# Fitting a minibinder to the strands and loops of a Rieske domain

An exposed tryptophan flanked by acidic residues, beside strands bearing polar side chains, poses a mixed problem: a binder has to cover the ring while replacing the hydrogen bonds that its neighbours made with water. That was the site on this target, a Rieske domain-containing protein from Chloroflexota. The structures were modelled, so every effect on binding is a prediction rather than a measurement.

Target sequence: MPLLNRRRAADASQFAFVARSEEVIAGVMTTVKIGGRKIILTRDAGQLYAVDGLCPHAAADLTQGSLRHWQLCCHEHNYCFDIRSGRIVWPEDEVYRLRRYEVVEQEGEILVKLSPPL

Starting minibinder, 76 residues: QEINYTPEKRRAVNELLDKVAPYVTEGQREFIELAKGRGSAKTANAILPFAYGQLEKNRGTPAYAYLQEIIRILEQ

Structure prediction before any mutation:
């Protein structure tokens, strides 16, 4: 039963491999598709981030926007989000939130927790 | 996030944004009008990526020079 429990715990964590570490460069949006979702991976200040590839305002493809450090701006209406928190940062009076994914990096591999499970 | 967005820079950028407006989409013109009404450093930090994003799309239009100048002002 221990091996089965360990496999179930790993499956319950719902982390899925999405990229190798060397494929994700600071300041560059790297897109991966997994579980029917588009996810943007990038790095800022030594930290790895995973965010939804679709803008929460109008579902525009965020890979067509701009990324400057931690600030990701959608191209359609230029709504800007902080990838570290998912909070909208401009316009300041809006309440849209960019979905974030828990991400881990180990042994040269990047894994993302999808919720719900793949 | 560290753009020194003085009233002088804001005035110059707003004038340039008006000149860019005919060359962008309706949604992007909505951005321009919102941005012109605000003078915060956060607004400047939103204008800069907009200008960069529009630059390549406007190679060969008059907006290219206006966008370059917006970038220059915001990055000085």
């Amino acid at each position: 039963m221990p091996l089965l429990n360990r496999r179930r715990a790993a499956d319950a964590s719902q982390f899925a491999f999405v990229a190798r570490s060397e494929e994700v460069i600071a300041g560059v949006m790297t897109t991966v598709k997994i579980g029917g979702r588009k996810i943007i991976l990038t790095r800022d200040a030594g930290q790895l981030y995973a965010v939804d590839g679709l803008c929460p305002h109008a579902a525009a493809d965020l890979t067509q926007g701009s990324l400057r450090h931690w600030q990701l701006c959608c191209h359609e209406h230029n709504y800007c989000f902080d990838i570290r928190s998912g909070r909208i940062v401009w316009p300041e009076d809006e309440v849209y939130r960019l979905r974030r994914y828990e991400v881990v990096e180990q042994e040269g591999e990047i894994l993302v927790k999808l919720s719900p499970p793949l | 996030q560290e753009i020194n967005y003085t009233p002088e820079k804001r005035r110059a950028v707003n004038e340039l944004l008006d000149k860019v407006a005919p060359y962008v989409t309706e949604g992007q013109r909505e951005f321009i009008e919102l941005a012109k009404g605000r003078g915060s450093a956060k607004t400047a930090n939103a204008i800069l990526p907009f200008a960069y994003g529009q630059l390549e799309k406007n190679r060969g239009t008059p907006a290219y020079a206006y966008l370059q100048e917006i970038i220059r002002i915001l990055e000085q």

The binder's helices 2 and 3 and their connecting loop surrounded target Trp90, and helix 3 continued across the strands carrying target Arg68, Gln71 and Cys73. Each variant was made from the incumbent, the best design up to that point.

## The Trp90 patch and the neighbouring strands

L48F replaced a helix 3 leucine that rested against target Arg68. The swap was predicted to be neutral and was not kept. Phenylalanine leaned on the same arginine, apparently gaining nothing from its ring.

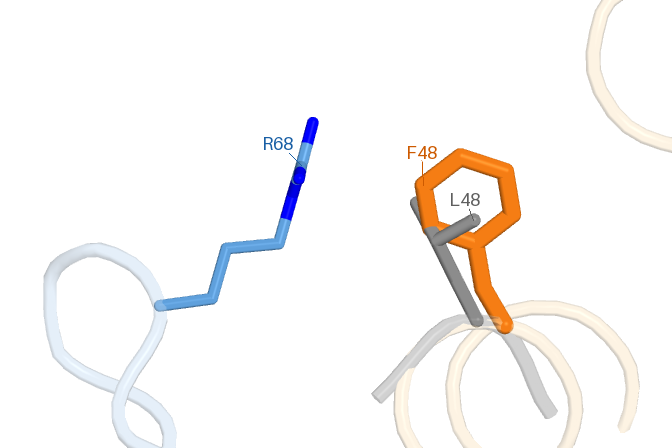
L48F beside target Arg68, with the old side chain gray, the new one orange and the target blue. Throughout, dashed lines are the polar contacts of just the one model drawn; the discussion ignores those that don't recur across predictions.

R38W and A46W came together. The binder's loop residue Arg38 had lain against target Trp90 and formed salt bridges with Glu92 and Asp93, while binder Ala46 touched Trp90 and hydrogen-bonded through its backbone to target Asn78. The pair was expected to hurt and was dropped. The binder could not be placed reliably; lost charge pairing and crowding were both plausible causes.

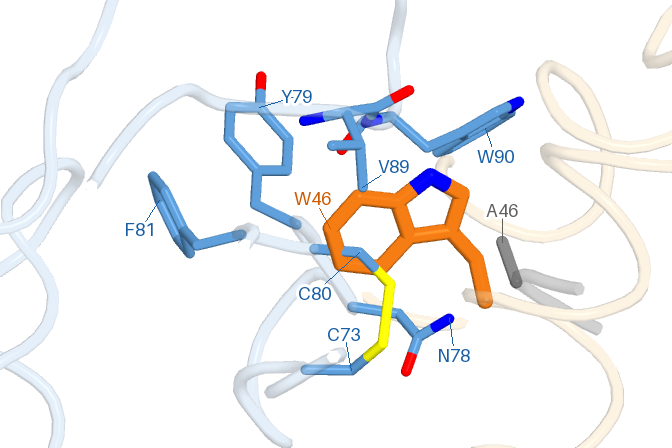
A46W laid onto the earlier design's pose, among target Asn78, Cys80, Val89 and Trp90.

A35F enlarged a helix 2 alanine touching target Trp90, and L48E put an acid where leucine met target Arg68. The modelled interaction got weaker. No dependable arrangement emerged, so there was no evidence that the glutamate paired with the arginine.

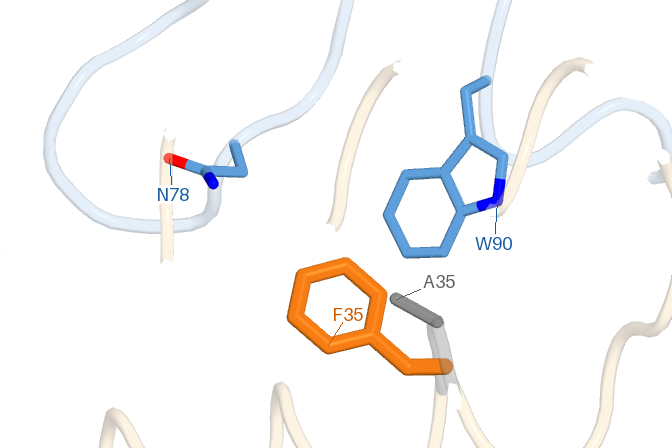
A35F with target Asn78 and Trp90.

N45S shortened a helix 3 residue whose backbone hydrogen-bonded to target Gln71. Predicted binding was essentially unchanged, and the starting design stayed. Serine preserved that bond, as suits a main-chain contact, and binder Tyr52 settled against target Arg68.

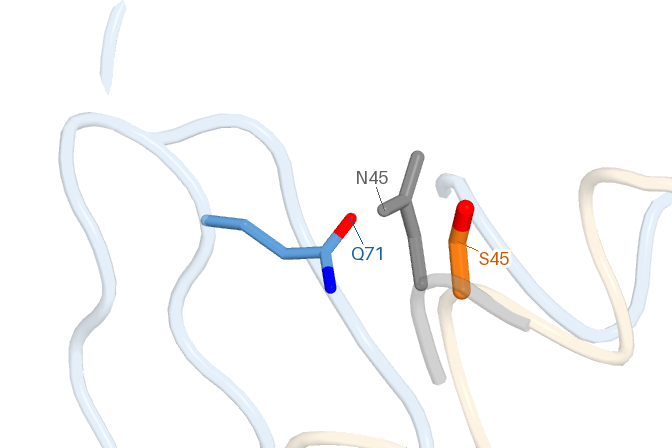
N45S beside target Gln71.

Y5F altered a loop residue with no persistent target contact, while P49N replaced a helix 3 proline lying against target Arg68 and Cys73. This variant was predicted to strengthen binding and became the incumbent. Asn49 retained that packing, hydrogen-bonded to target Arg68 and Gln71, and made a backbone bond to target Ser66. Binder Asn45 now bonded to Gln71 through its side chain instead, and binder Lys57 reached the backbone of target Gln64. Proline cannot donate hydrogen bonds, making P49N the likelier contributor, although it was not tested alone.

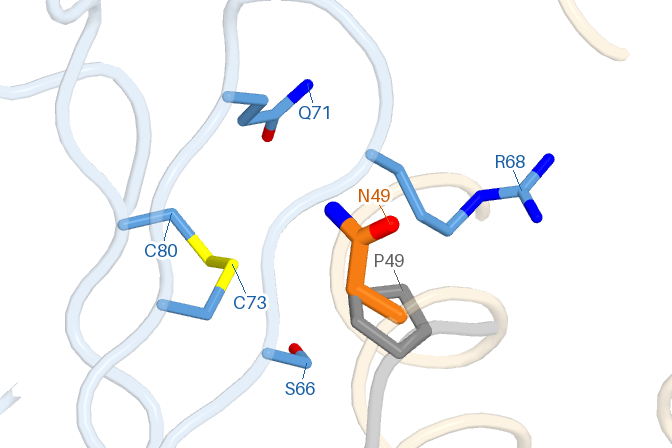
P49N among target Ser66, Arg68, Gln71 and Cys73.

## Around Trp90 and the acidic loop

K42M removed the charge from a helix 3 lysine lying along target Glu92. The predicted effect was neutral, so lysine stayed. Methionine touched both Glu92 and target Val89, suggesting that a long side chain could serve here without a charge.

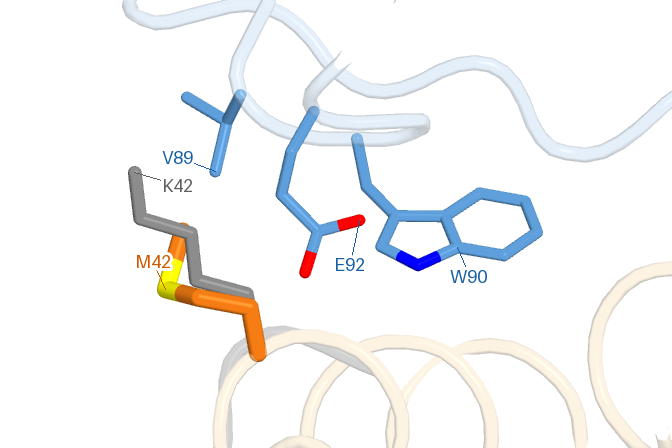
K42M with target Val89, Trp90 and Glu92.

K42F and A46F put rings in place of that lysine by target Glu92 and the alanine by target Asn78 and Trp90. Together they were predicted to be deleterious. The complex was too uncertain to read, though a ring might not fit where the helix backbone approached so closely.

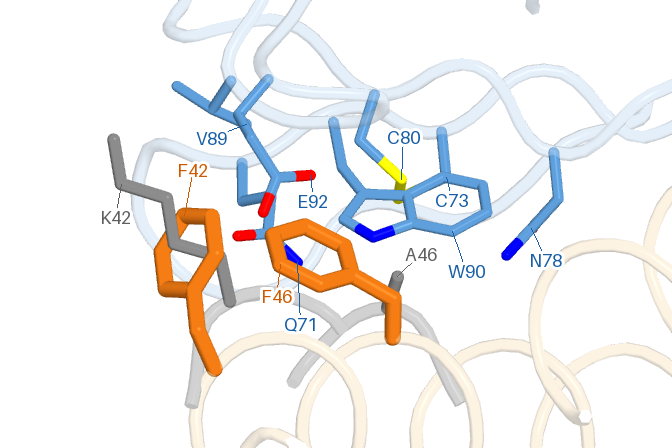
A46F and K42F near target Asn78, Val89, Trp90 and Glu92.

F31Q exchanged the helix 2 phenylalanine that contacted target His77, Asn78 and Trp90 for an amide. This single swap was predicted to weaken binding greatly. No convincing binding mode remained, probably because a flexible, polar glutamine could not replace the ring's broad nonpolar surface.

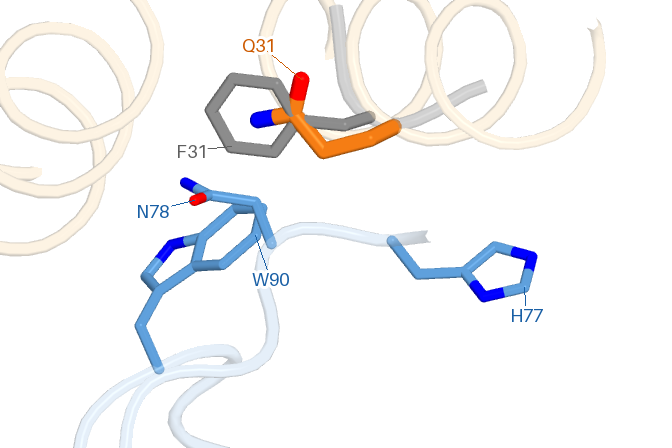
F31Q with target His77, Asn78 and Trp90.

One helical turn along, L34R replaced a leucine covering target Trp90 and Pro91. The modelled interaction got stronger, and the swap was carried forward. Arginine kept both contacts and added a hydrogen bond to target Tyr79 and salt bridges with target Asp93 and Glu94. Its hydrocarbon stem seemed to do the leucine's job while its charged tip reached the acids.

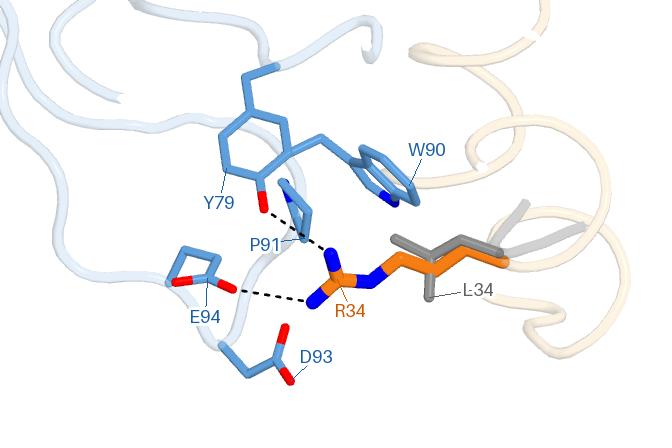
L34R among target Tyr79, Trp90, Pro91, Asp93 and Glu94.

## The contact faces of helices 2 and 3

R34W, N49Y and G53H brought in aromatic side chains for that arginine over target Trp90, the asparagine bonded to target Arg68 and Gln71, and a glycine grazing target Ser66. The combination was expected to hurt badly. With no trustworthy placement of the binder, added bulk could not be separated from lost polar bonds.

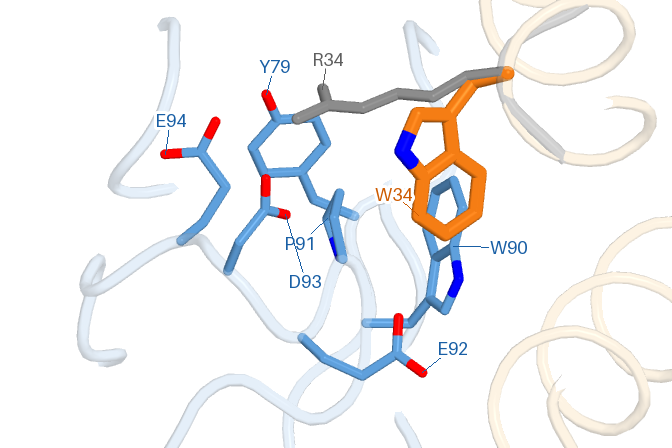
R34W laid onto the earlier design's pose, near target Tyr79, Trp90, Pro91 and Asp93.

F31H and F50H made polar rings of two phenylalanines against target Asn78, the first also against Trp90, while A35L enlarged an alanine just brushing Trp90. Predicted binding weakened sharply. The model gave no settled complex. Poorer nonpolar packing would agree with F31Q, but any of these swaps could have contributed.

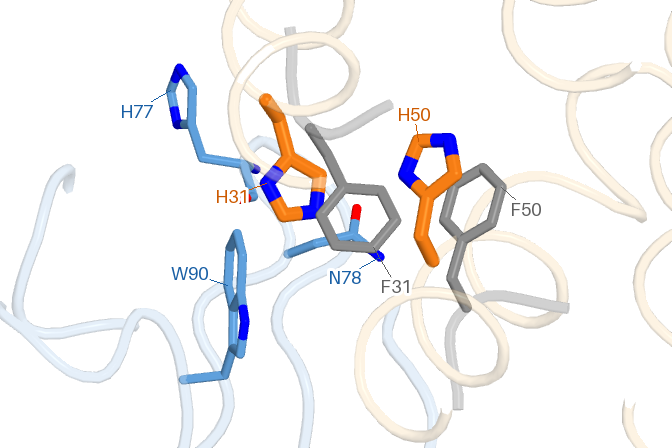
F31H and F50H with target His77, Asn78 and Trp90.

Q28A removed a side chain bonded to the backbone of target His75, R34V shortened the arginine spanning target Trp90 and the acids, and F50W enlarged the ring on target Asn78. The set was predicted to be strongly deleterious. Its contacts could not be assigned, although alanine cannot make glutamine's side-chain bond and valine lacks arginine's reach.

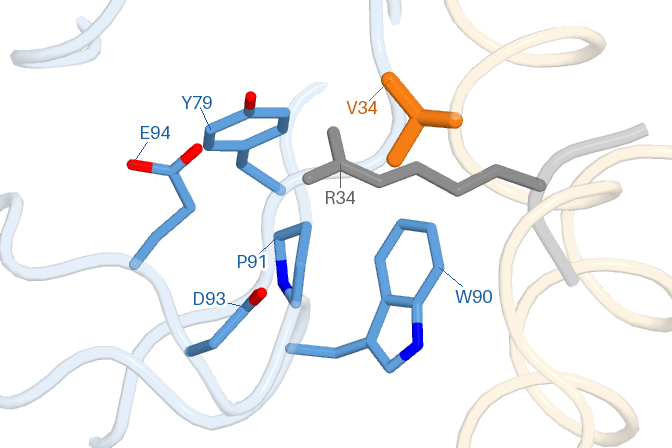
R34V near target Tyr79, Trp90, Pro91 and Asp93.

A46F returned alongside L48Y, replacing the alanine against target Trp90 and the leucine against target Arg68. The modelled interaction got much weaker, with no clear docking geometry. Since position 48 had earlier tolerated a ring, suspicion fell on position 46, where every enlargement had accompanied a loss, though never as a lone swap.

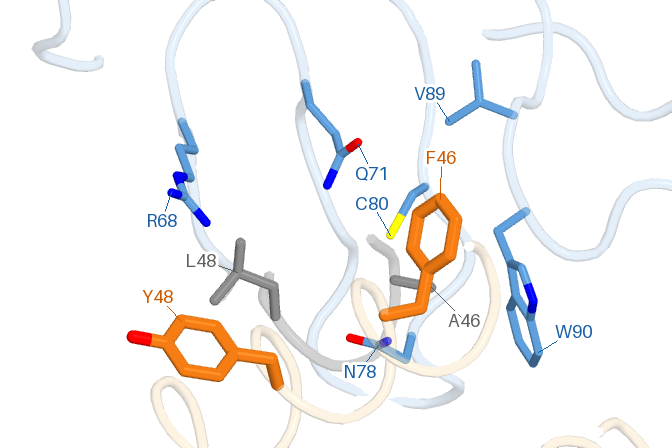
A46F and L48Y with target Arg68, Asn78 and Trp90.

N45L substituted a nonpolar side chain for the asparagine now hydrogen-bonded to target Arg68 and Gln71. It was predicted to weaken binding. Leucine merely rested on Gln71, binder Asn49 lost its own bond to that residue, and binder Leu48 left Arg68. Packing gained elsewhere apparently did not repay the damage to the polar network.

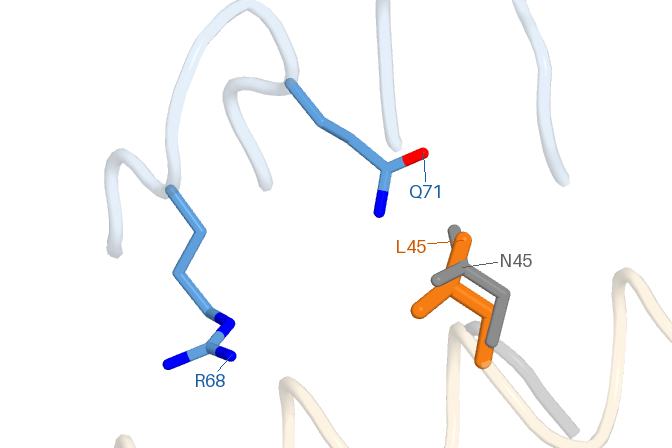
N45L beside target Arg68 and Gln71.

R34M took away the arginine that covered target Trp90 and Pro91 and bonded to Tyr79, Asp93 and Glu94. The swap was predicted to be neutral, and arginine stayed. Methionine kept only the packing, so the salt bridges looked dispensable. The earlier gain over leucine may instead have come from a longer, more flexible side chain.

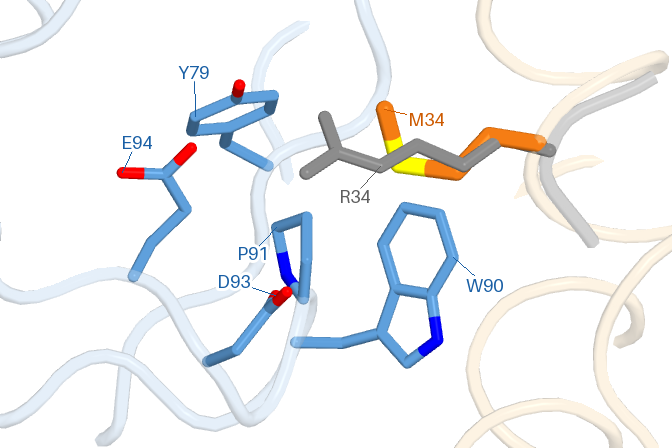
R34M among target Tyr79, Trp90, Pro91, Asp93 and Glu94.

F31H again changed the ring on target Asn78 and Trp90, this time with S40I, which removed a loop hydroxyl bonded to target Glu92. The two were expected to hurt severely. The binder's position was unresolved, but the result fitted the other large losses seen whenever its Phe31 was replaced.

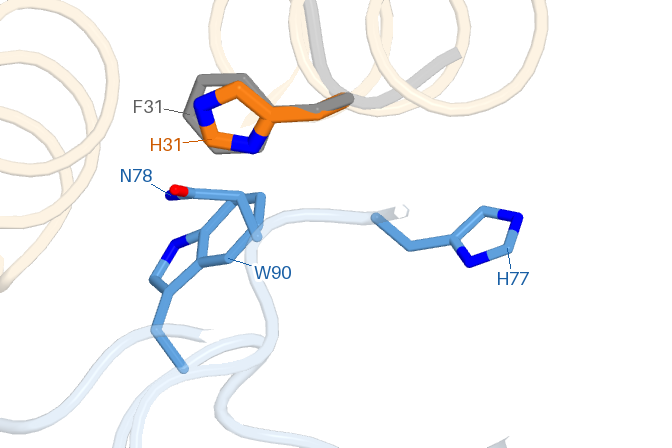
F31H with target His77, Asn78 and Trp90.

## Helix 3 along the strands

N45S was tried on the current incumbent, where the asparagine bonded to target Arg68 and Gln71. Here it was predicted to be beneficial and was kept. Serine bonded to Gln71 through both backbone and hydroxyl, while binder Asn49 traded its bond to the Gln71 side chain for bonds to the backbones of target Ser66 and Gln71. The same swap had been neutral with proline at 49, so its value plausibly depended on Asn49, one turn away.

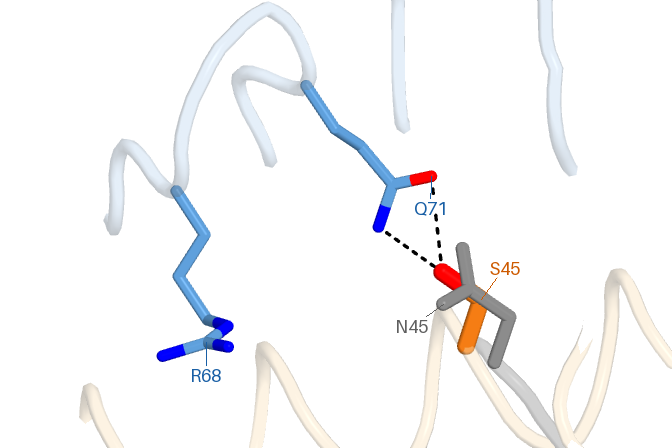
N45S with target Arg68 and Gln71.

N4D changed a loop residue lacking stable target contact, S45T added a methyl to the serine on target Gln71, and N49Y replaced the asparagine bonded to target Ser66 and Gln71. The modelled interaction became far weaker. Thr45 hardly reached Gln71, and Tyr49 lay across target Arg68, Gln71 and Cys73, bonding to the Arg68 backbone. The bulkier pair probably disrupted the close polar fit.

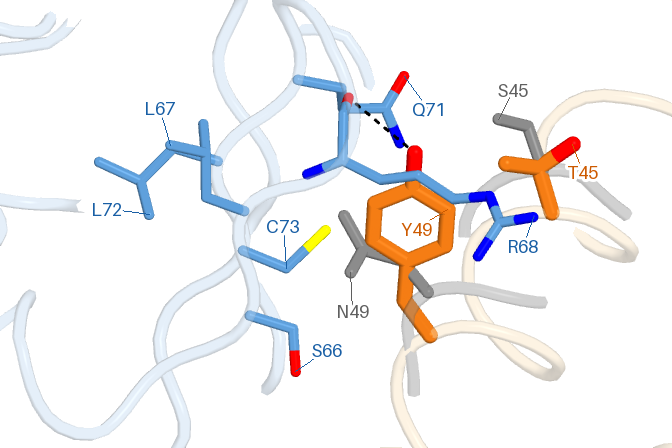
N49Y and S45T among target Ser66, Arg68, Gln71 and Cys73.

N4D was then combined with F50M and I71K. Binder Phe50 had rested on target Asn78, whereas binder Asn4 and Ile71, the latter in helix 4, had no lasting target contact. The variant was expected to help and became the incumbent. Met50 only skimmed Asn78, and the new charges made no regular contact. Binder Ser45 gained bonds to target Arg68, and binder Asn49 to target Gln71, while binder Arg34 and Glu75 lost their salt bridges to the target. Helix 3 may have reseated, but these contacts did not clearly explain the gain or single out a swap.

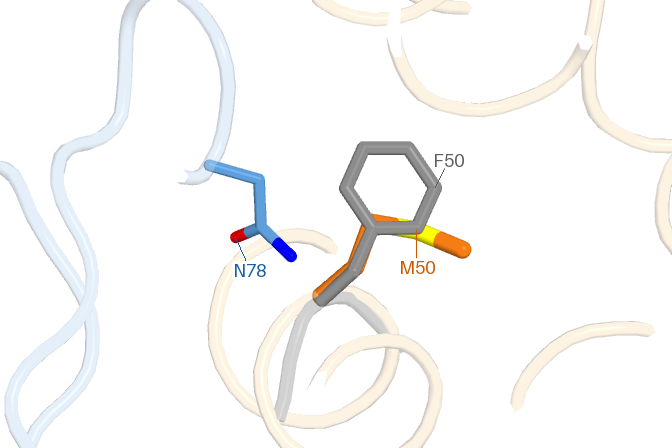
F50M beside target Asn78.

## The whole interface

That variant was the best overall. It carried N4D, Y5F, L34R, N45S, P49N, F50M and I71K, and its modelled interaction was far stronger than the starting design's, with a confidently predicted interface.

Final sequence: QEIDFTPEKRRAVNELLDKVAPYVTEGQREFIERAKGRGSAKTASAILNMAYGQLEKNRGTPAYAYLQEIKRILEQ

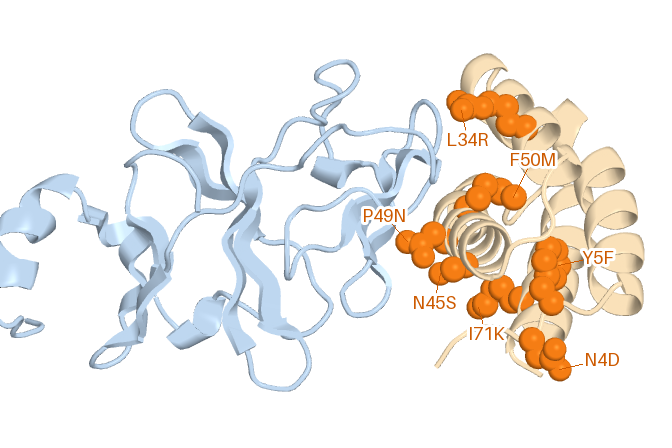
The final complex, with the target pale blue, the binder pale orange and side chains that differ from the start as orange spheres.

The predictions favored a snug nonpolar collar around target Trp90: phenylalanine at binder position 31, a long flexible residue such as arginine or methionine at 34, and probably small residues at 35 and 46. Around it, binder Gln28 bonded to the backbone of target His75, Arg38 and Ser40 engaged the target's acidic loop, and binder Thr43 bonded to Trp90, though none of these was tested alone.

Along the target's strands, the predictions favored compact hydrogen-bonding residues, with binder Ser45 and Asn49 together meeting target Ser66, Arg68 and Gln71. Binder positions 42 and 48 allowed some latitude, and methionine was acceptable at 50. The changes to avoid were a polar residue at 31, leucine at 45 and, on the evidence of combined swaps, large rings at 46 or 49.